Fitting an antibody to a patch of charge and grease on a DUF4878 protein

A surface that mixes charged and oily side chains poses a chemical problem: a binder must cover the hydrophobic parts without stranding charges away from water. The site on this DUF4878 domain-containing protein, from the Bacteroidota/Chlorobiota group, was such a surface, with leucines, isoleucines and aromatic rings among basic and acidic residues. The binder was an antibody Fv. All structures and binding effects here were computed, and none were measured.

Target sequence: MKYMFLLLLLIAGCELIRIGPNSSGVIILSRETSIGSVYLFKAELDSNNSHAAVQILAKSDGTKYLARERYEMQSEMERLGRILANRTISLYRTDTLQNDSHRIILEFDYLKTYIFTTKKIDNQWYIVDIQNDKQ

Starting design: VH: QVQLQQPGSELVRPGASVKLSCKASGYDFDDFDFHWVKQRPGQGLEWIGNIYLSSGDTNYNEKFKRKATLTVDTSSNTAYMELSSLTSEDSAVYFCTVGRPVYWGQGTSVTVSS VL: DVVMTQTPLSLPVSLGDQASISCRSSQSLVDKYFPANLHWYLQKPGQSPKLLIYKVSNRFSGVPDRFSGSGSGTDFTLKISRVEAEDLGVYFCSQVTYEPFTFGGGTKLEIK

The predicted pose of the binder on its target:
């Protein structure tokens, strides 16, 4: 355990990690996994880094956004950051939709549920949809 | 930590109305919902309805639709429930809650007596 | 309305016993994203209910791991592996899948 953690830091540099809720293990903040891409997105919102947050997004058809499109989305990322930044993820689930598509369901502060649809594009995971579950 | 402040008790006469308050603190989401729950002595819990802080949208249990009116003051994070045409059947503890529900106020004891 | 039926109504125990409380719904509570929106509360005398377990099996903050929830569809169970004095009170289940939201009638956990 200790050497494995140290080895990951040395090989990949200093990767960000988080402890998942309710003993769900360690989550590496990266686009290498679907849950990791969503946790990375949350971490960028926590840092008020709308530019980096938008880079994790892609279109619902699995294509990447143009630079102009990403620029136009920054105000929405700032709005979402005002809602979600620094909230605790109290629960998550990962549901497989298709081979390269996962639904990541996050609960914030035991009160609010957001649903993130992710797709694997060029061997990396992107967020293609974000829904607030009012029910 | 979310906290919900309710007055402890209200004594009212039959046929009158009462307006109960619930002030939330320690909660800063863009929107959330207040719920109201009735508990009579020795009886179960009954959901009255909910109201969303930001929109004022309401959902009522049909049983209470002519009894209760839910409102909210967004600027003070305060929800209100007005109970009308009070009878002895309305004597109960009324809880406000946040979420479905996650946090509970301590309840307001309403006593309807002639 | 979805009727929530709890059994037993009264559950006398000795401290250290395992306790099991059942909640049945009159219709399926399958949720689209999580296990059913089925929650468990403890109400101690003179207090408001407190959330214990939400969405069938998830412990709320600060709830000891001796509490566990399980079930699906229409049948749900709350278990306490070793009852302590602080666990005494009335337990309620609730469903919030269908309006009006409804509660079980309660189970009083008390000393034999």
């Amino acid at each position: 355990m200790k050497y494995m953690f140290l080895l990951l830091l040395l090989i990949a540099g200093c990767e960000l990690i988080r402890i998942g809720p309710n003993s769900s293990g360690v989550i590496i903040l990266s686009r290498e996994t679907s849950i990791g891409s969503v946790y990375l997105f949350k971490a960028e919102l926590d840092s008020n880094n709308s530019h980096a947050a938008v880079q994790i997004l892609a279109k619902s058809d699995g294509t990447k956004y143009l630079a102009r499109e990403r620029y136009e989305m920054q105000s929405e990322m700032e709005r979402l950051g005002r809602i979600l930044a620094n909230r605790t993820i109290s629960l998550y689930r990962t549901d497989t939709l298709q081979n390269d598509s996962h639904r990541i369901i996050l609960e914030f502060d035991y009160l609010k549920t957001y649903i993130f649809t992710t797709k694997k594009i060029d061997n990396q995971w992107y967020i293609v949809d974000i829904q607030n579950d009012k029910q | 930590q979310v906290q919900l402040q309710q007055p402890g008790s209200e004594l009212v006469r039959p046929g009158a109305s009462v307006k109960l308050s619930c002030k939330a603190s320690g909660y800063d989401f863009d929107d959330f919902d207040f719920h109201w729950v009735k508990q009579r002595p020795g009886q179960g819990l009954e959901w009255i309805g909910n109201i969303y802080l930001s929109s004022g949208d309401t959902n009522y249990n049909e049983k209470f639709k002519r009894k209760a009116t839910l409102t909210v003051d967004t600027s003070s994070n305060t929800a209100y429930m007005e109970l009308s045409s009070l009878t002895s059947e309305d004597s109960a503890v009324y809880f406000c809650t946040v979420g479905r529900p996650v946090y509970w106020g301590q309840g307001t004891s309403v006593t309807v007596s002639s | 309305d979805v009727v929530m039926t709890q059994t037993p109504l009264s559950l006398p125990v000795s401290l250290g016993d395992q306790a099991s409380i059942s909640c049945r719904s009159s219709q399926s509570l399958v949720d689209k994203y999580f296990p059913a929106n089925l929650h468990w509360y403890l109400q101690k005398p003179g207090q408001s209910p407190k959330l214990l377990i939400y969405k069938v099996s998830n412990r709320f903050s600060g709830v000891p791991d001796r509490f566990s929830g399980s079930g699906s569809g229409t049948d749900f169970t709350l278990k306490i592996s070793r009852v302590e004095a602080e666990d005494l009170g009335v337990y309620f289940c609730s469903q919030v899948t269908y309006e009006p939201f409804t509660f079980g009638g309660g189970t009083k956990l008390e000393i034999k």

Numbering runs sequentially along each chain, without an antibody numbering scheme. Binder residues are marked heavy or light, and all others belong to the target. Each design was compared with the working design, the best so far, and its edits were carried forward only if it did better.

Design 1. Light E99L put leucine in place of a CDR-L3 glutamate that had no steady target contact. Predicted binding weakened relative to the working design, still the starting antibody. The variant had no reliable pose, and the contacts did not explain the loss.

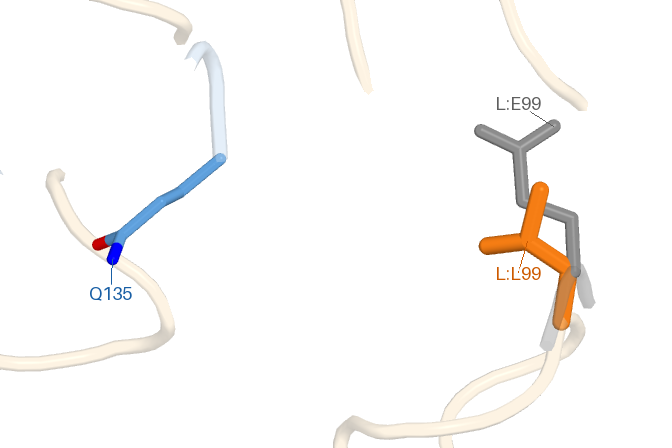
Light E99L near target Gln135, with the old side chain gray, the new one orange and target residues blue. These views use one predicted model apiece and draw its polar contacts as dashes; only those that persist from model to model count as bonds in the text.

Design 2. Heavy F29N replaced a CDR-H1 ring that lay against target Arg87, Phe108, Asp109, Leu111 and Lys112. With this edit, predicted affinity slipped, and the complex could not be modelled with confidence. A small polar amide was probably a poor substitute for a ring covering hydrophobic side chains and the stems of charged ones.

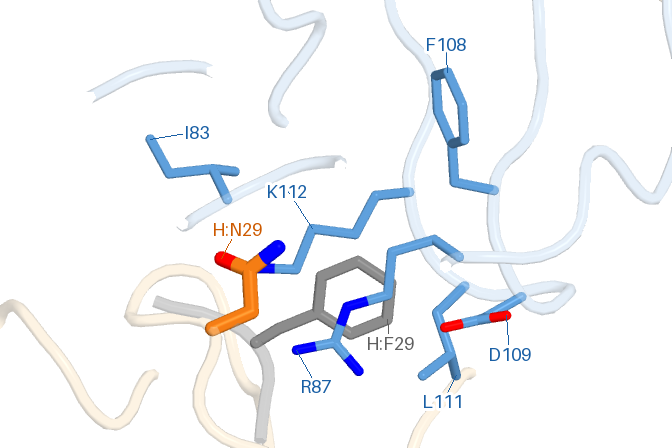
Heavy F29N with target Arg87, Phe108, Asp109, Leu111 and Lys112.

Design 3. Heavy Y103I came with light N58T and F60S, at positions that had touched target Leu111, Leu91 and Tyr110, respectively. Taken together, the edits appeared to disfavor binding in the model. No dependable pose emerged. Losing aromatic cover over Tyr110 and Leu111 was a plausible cause, though no edit could be singled out.

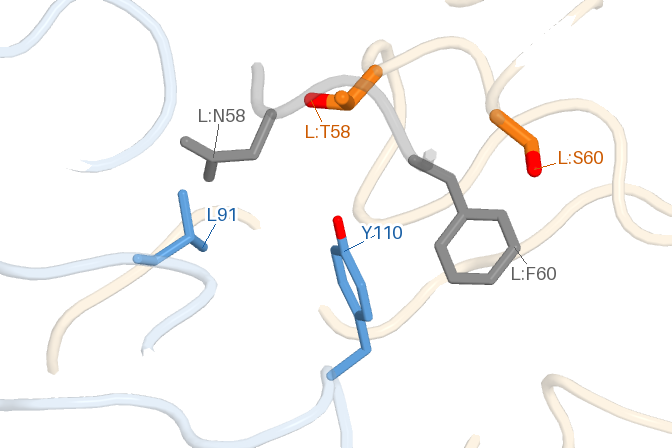
Light N58T and F60S with target Leu91 and Tyr110.

Design 4. Heavy Y52L and G99S altered residues that grazed target Lys134 and Leu111, respectively, while light F60I replaced the ring against Tyr110. The change seemed to hurt predicted binding, and the pose was uncertain. A branched side chain may have fitted Tyr110 less well than a flat ring, but either heavy edit could also have been responsible.

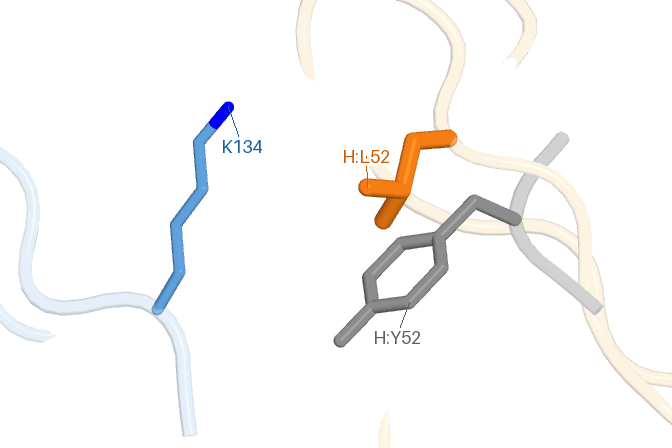
Heavy Y52L beside target Lys134.

Design 5. Heavy F29V shrank the ring beside target Phe108 and Leu111. Light Y33F removed the hydroxyl from a CDR-L1 tyrosine that rested on Arg103, Ile105, Ile115 and Asp133 and hydrogen-bonded through its backbone to Arg93. The computed verdict was weaker binding, with no trustworthy pose. Valine, like asparagine, may have been too small for heavy position 29, although the missing hydroxyl could also have mattered.

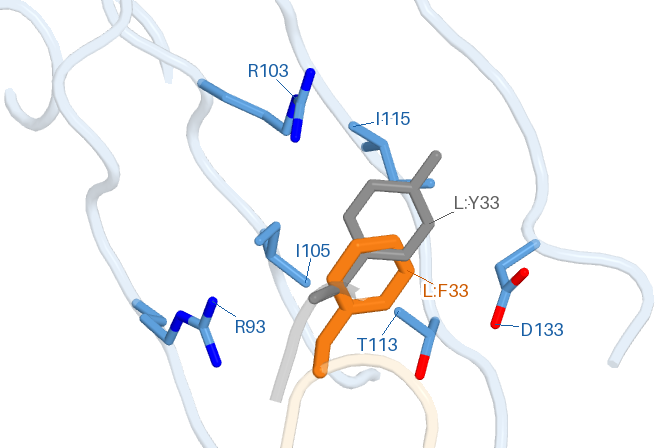
Light Y33F with target Arg93, Arg103, Ile105, Ile115 and Asp133.

Design 6. Heavy Y27R and D30E changed residues touching target Leu111 and Ile83, respectively, and light Y33R replaced the tyrosine over Ile105 and Ile115. With these edits, modelled affinity fell. No convincing pose was found. The new arginines may have suited those hydrophobic partners poorly, especially with target Arg93 and Arg103 nearby.

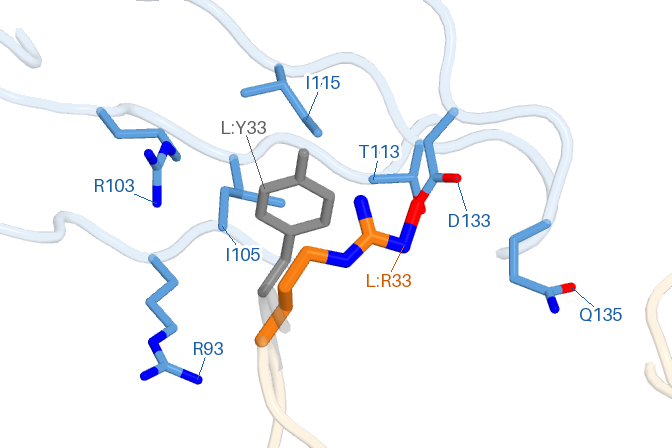
Light Y33R with target Arg93, Arg103, Ile105, Ile115 and Asp133.

Design 7. Heavy Y103L replaced the ring on target Leu111, and light S61G removed a small side chain touching Tyr110. As a pair, they were predicted to disfavor binding, and the placement was again unreliable. Both aliphatic substitutes for heavy Tyr103 had now accompanied losses, suggesting a preference for the ring, though neither was tested alone.

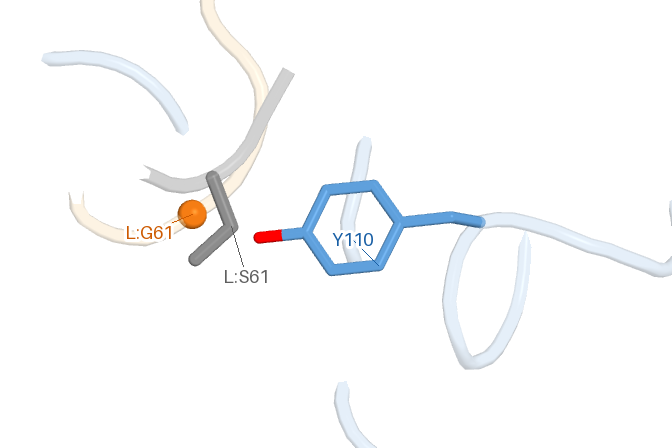
Light S61G beside target Tyr110.

Design 8. Heavy D33Y put tyrosine in place of a CDR-H1 aspartate with no steady target contact. The change seemed to help predicted binding, and this became the working design. The new ring only brushed target Gln135, but the surrounding loop changed its grip. Heavy Tyr27 gained packing and a hydrogen bond with Asp109, heavy Phe32 met Lys112, and heavy Phe29 left Arg87, Phe108 and Lys112. The benefit was probably indirect, through a reseating of the loop.

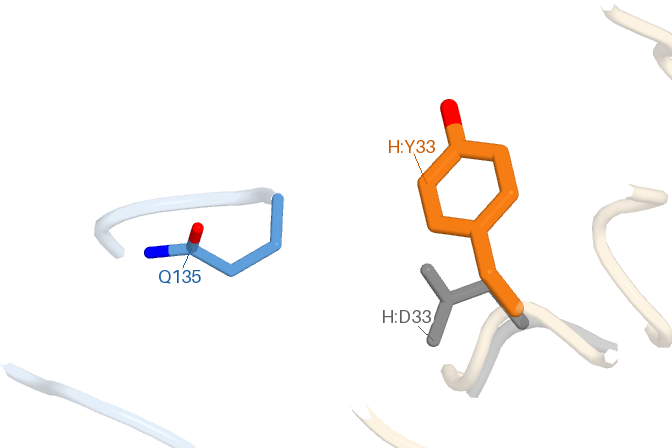
Heavy D33Y beside target Gln135.

Design 9. Heavy Y27G deleted a side chain that packed against target Arg87, Asp109 and Leu111, at a position hydrogen-bonded to the first two. Light Y54D replaced a framework tyrosine that lay on Glu107 and Tyr110 and hydrogen-bonded to Glu107. Predicted binding weakened greatly relative to the working design. No credible pose remained. Losing both rings and putting an acid beside Glu107 could each have contributed.

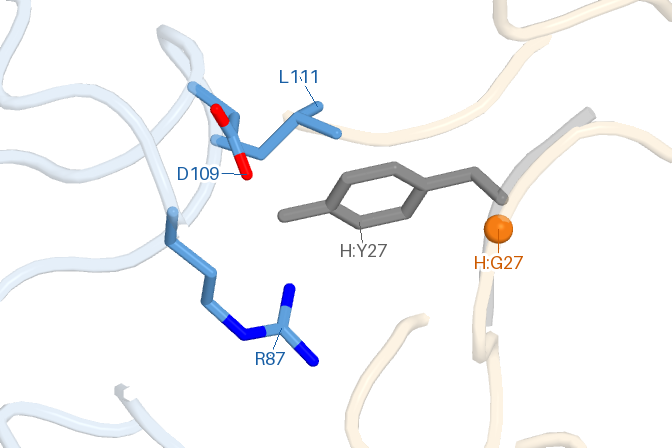
Heavy Y27G laid onto the earlier design's pose, with target Arg87, Asp109 and Leu111.

Design 10. Heavy F32V shrank a ring touching target Leu111 and Lys112, while light F34W enlarged one on Leu91, Arg93 and Ile105. With these edits, predicted affinity climbed sharply, and both joined the working design. Light Trp34 kept the same partners. Heavy Val32 retained Lys112, heavy Asp28 gained a salt bridge and a backbone hydrogen bond to that lysine, and heavy Tyr33 reached Lys134. The broader indole may have covered the target's strands better while valine let the heavy loop settle, but their shares could not be separated.

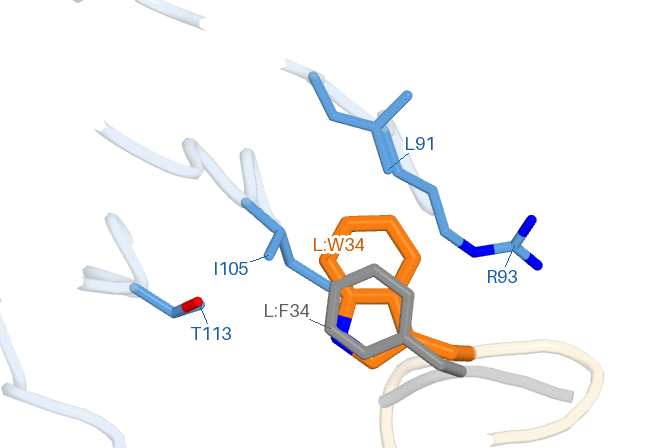
Light F34W with target Leu91, Arg93, Ile105 and Thr113.

Design 11. Heavy Y27W enlarged the ring lying on target Arg87, Asp109, Leu111 and Lys112 and hydrogen-bonded to Asp109. Heavy S55N changed a CDR-H2 residue with no steady contact. Together they appeared to disfavor binding in the prediction. Heavy Trp27 kept the tyrosine's contacts, and heavy Asn55 made no lasting ones. Heavy Asp31 gained a salt bridge to Lys112, but heavy Asp28 and Val32 lost their hold on it, perhaps an unfavorable trade.

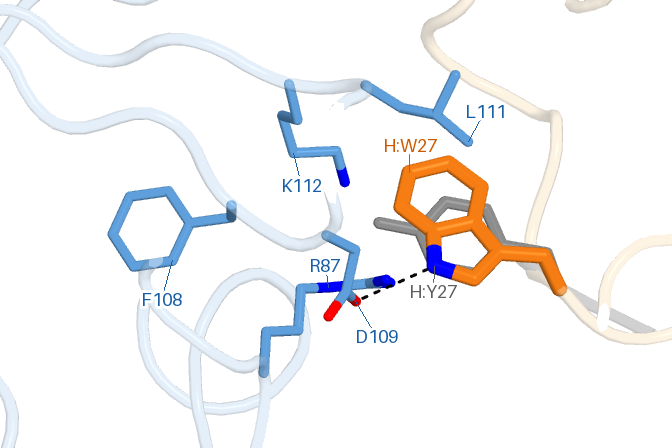
Heavy Y27W with target Arg87, Phe108, Asp109, Leu111 and Lys112.

Design 12. Heavy Y27W replaced the same tyrosine, this time with heavy F34L and light F101Y, both at positions lacking steady target contact. The combination seemed to hurt modelled binding. Heavy Trp27 packed only on target Arg87 and Asp109, heavy Asp28 lost its salt bridge to Lys112, and heavy Val102 left Leu111. The other edited residues stayed out of contact and may have altered how the antibody supported its loops.

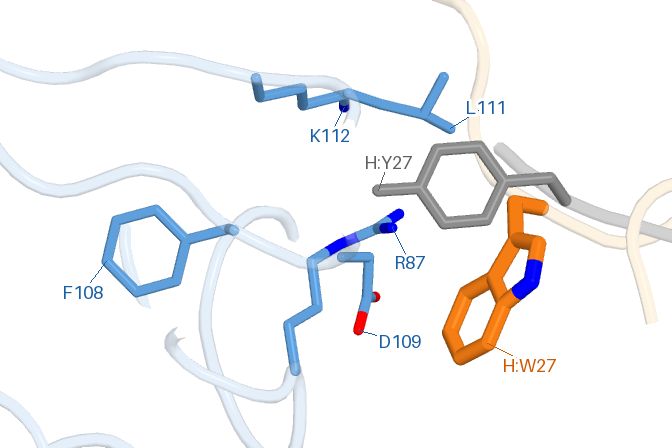
Heavy Y27W with target Arg87, Phe108, Asp109, Leu111 and Lys112.

Design 13. Heavy Y27W, again replacing the tyrosine beside target Asp109, was combined with heavy S54G and P101L, neither at a position in steady contact. Predicted binding improved, and all three edits entered the working design. Heavy Trp27 now reached Phe108 and hydrogen-bonded to the backbone of Ile83 instead of Asp109. Heavy Gly26 bonded through its backbone to Arg87, heavy Asp31 formed a salt bridge with Lys112, and heavy Val32 moved from Lys112 to Leu111, which heavy Val102 and Tyr103 released. Since tryptophan had accompanied losses before, its fit probably depended on the other edits, which still made no steady contact but may have reshaped their loops.

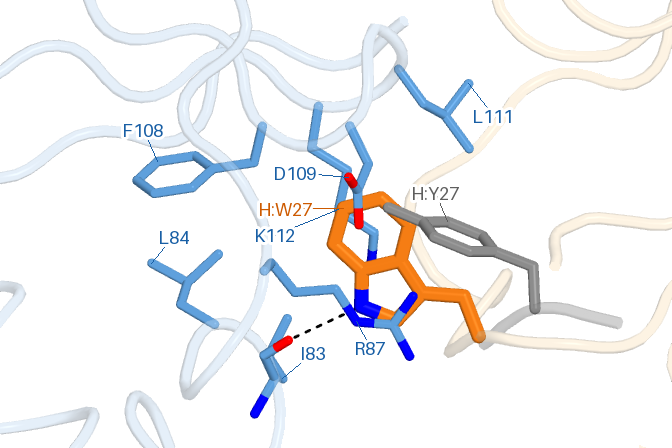
Heavy Y27W with target Ile83, Arg87, Phe108, Asp109, Leu111 and Lys112.

Design 14. Light T97D added a charge at a CDR-L3 position with no steady target contact. Predicted affinity was roughly preserved, and the edit was not kept. The aspartate also stayed clear of the target, which probably explained the indifference. Light Trp34 picked up packing with Leu106 and a hydrogen bond to Thr113, to no evident benefit.

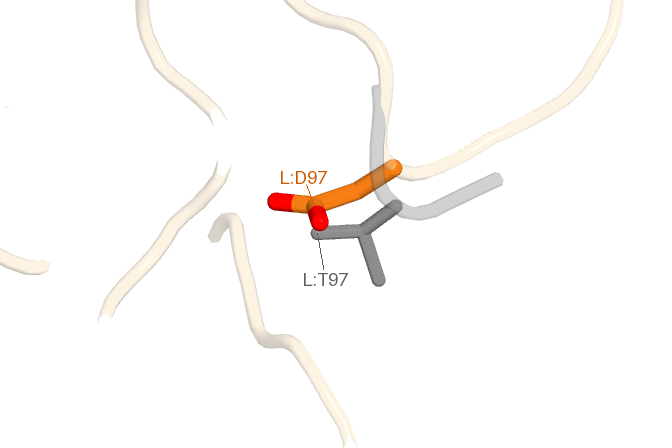
Light T97D, with no target residue close enough to be drawn.

Design 15. Heavy W27Y reverted the tryptophan that reached target Ile83 and Phe108, heavy R100K changed a residue skimming Lys134 and Gln135, and light Y33D replaced the ring across Arg103, Ile105, Ile115 and Asp133. As a set, they were predicted to disfavor binding. Heavy Tyr27 bonded to Asp109 but missed Ile83 and Phe108, heavy Gly26 lost its bond to Arg87, and heavy Lys100 grazed only Gln135. Light Asp33 kept the backbone bond to Arg93 and formed a salt bridge with Arg103, which apparently could not offset the combined loss of packing.

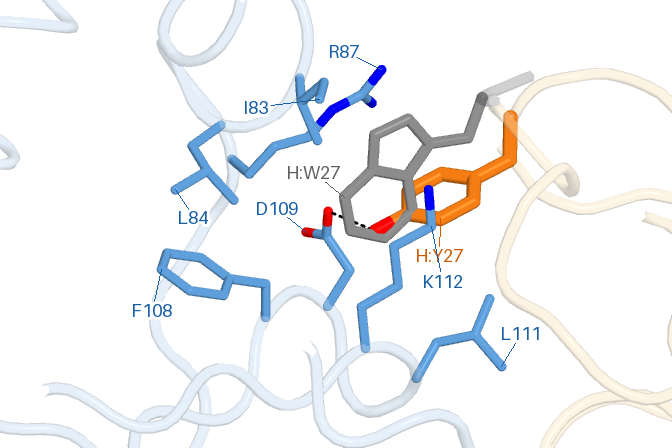
Heavy W27Y with target Ile83, Arg87, Phe108, Asp109, Leu111 and Lys112.

Design 16. Light Y33F removed the hydroxyl from the tyrosine touching target Arg103 and its neighbors. Light Y54L replaced a ring that packed on Leu91, Glu107 and Tyr110 and hydrogen-bonded to Glu107 and the Ser90 backbone. The change seemed to hurt predicted binding. Light Phe33 lost Arg103, while light Leu54 kept only Leu91 and Tyr110. Heavy Trp27 also lost its bond to Ile83, and heavy Asp28 its bonds to Lys112. Hydrophobic bulk alone seemed insufficient for at least one of these light positions.

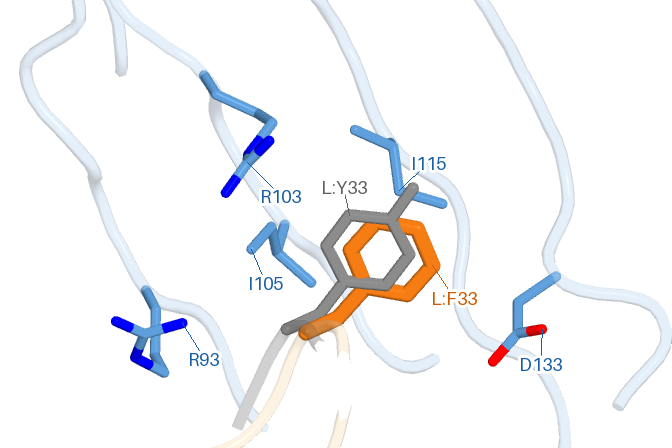
Light Y33F with target Arg93, Arg103, Ile105, Ile115 and Asp133.

Design 13 was the best overall, carrying heavy Y27W, F32V, D33Y, S54G and P101L with light F34W. It was predicted to bind far better than the start, with a confidently modelled interface.

Final design: VH: QVQLQQPGSELVRPGASVKLSCKASGWDFDDVYFHWVKQRPGQGLEWIGNIYLGSGDTNYNEKFKRKATLTVDTSSNTAYMELSSLTSEDSAVYFCTVGRLVYWGQGTSVTVSS VL: DVVMTQTPLSLPVSLGDQASISCRSSQSLVDKYWPANLHWYLQKPGQSPKLLIYKVSNRFSGVPDRFSGSGSGTDFTLKISRVEAEDLGVYFCSQVTYEPFTFGGGTKLEIK

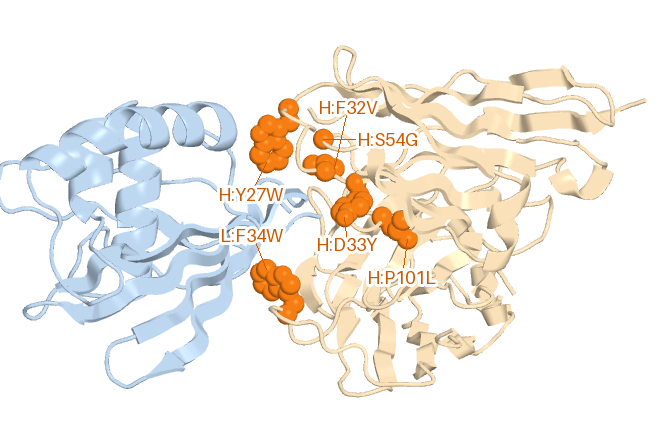
The whole final complex, with the target pale blue, the binder pale orange and side chains that differ from the start as orange spheres.

The predictions favored aromatic cover with polar anchors. In the heavy chain, that meant Trp27 between target Arg87 and Phe108 when accompanied by heavy Gly54 and Leu101, acids at positions 28 and 31 for target Lys112, and a compact Val32 against Leu111. Tyrosine at heavy position 33 was the only gain isolated to a single edit.

In the light chain, the predictions favored Tyr33 and Trp34 across the strands bearing target Leu91, Arg93 and Ile105. Light Tyr54 and Lys55 supplied a hydrogen bond and a salt bridge to Glu107, and light Phe60 and Ser61 lay against Tyr110.

The predictions argued against charges at light positions 33 and 54, stripping those tyrosines of their hydroxyls, and giving up the rings at heavy 27, heavy 103 or light 60, although that evidence came from combined edits. Shrinking heavy Phe29 was disfavored early, when it still had broad target contact.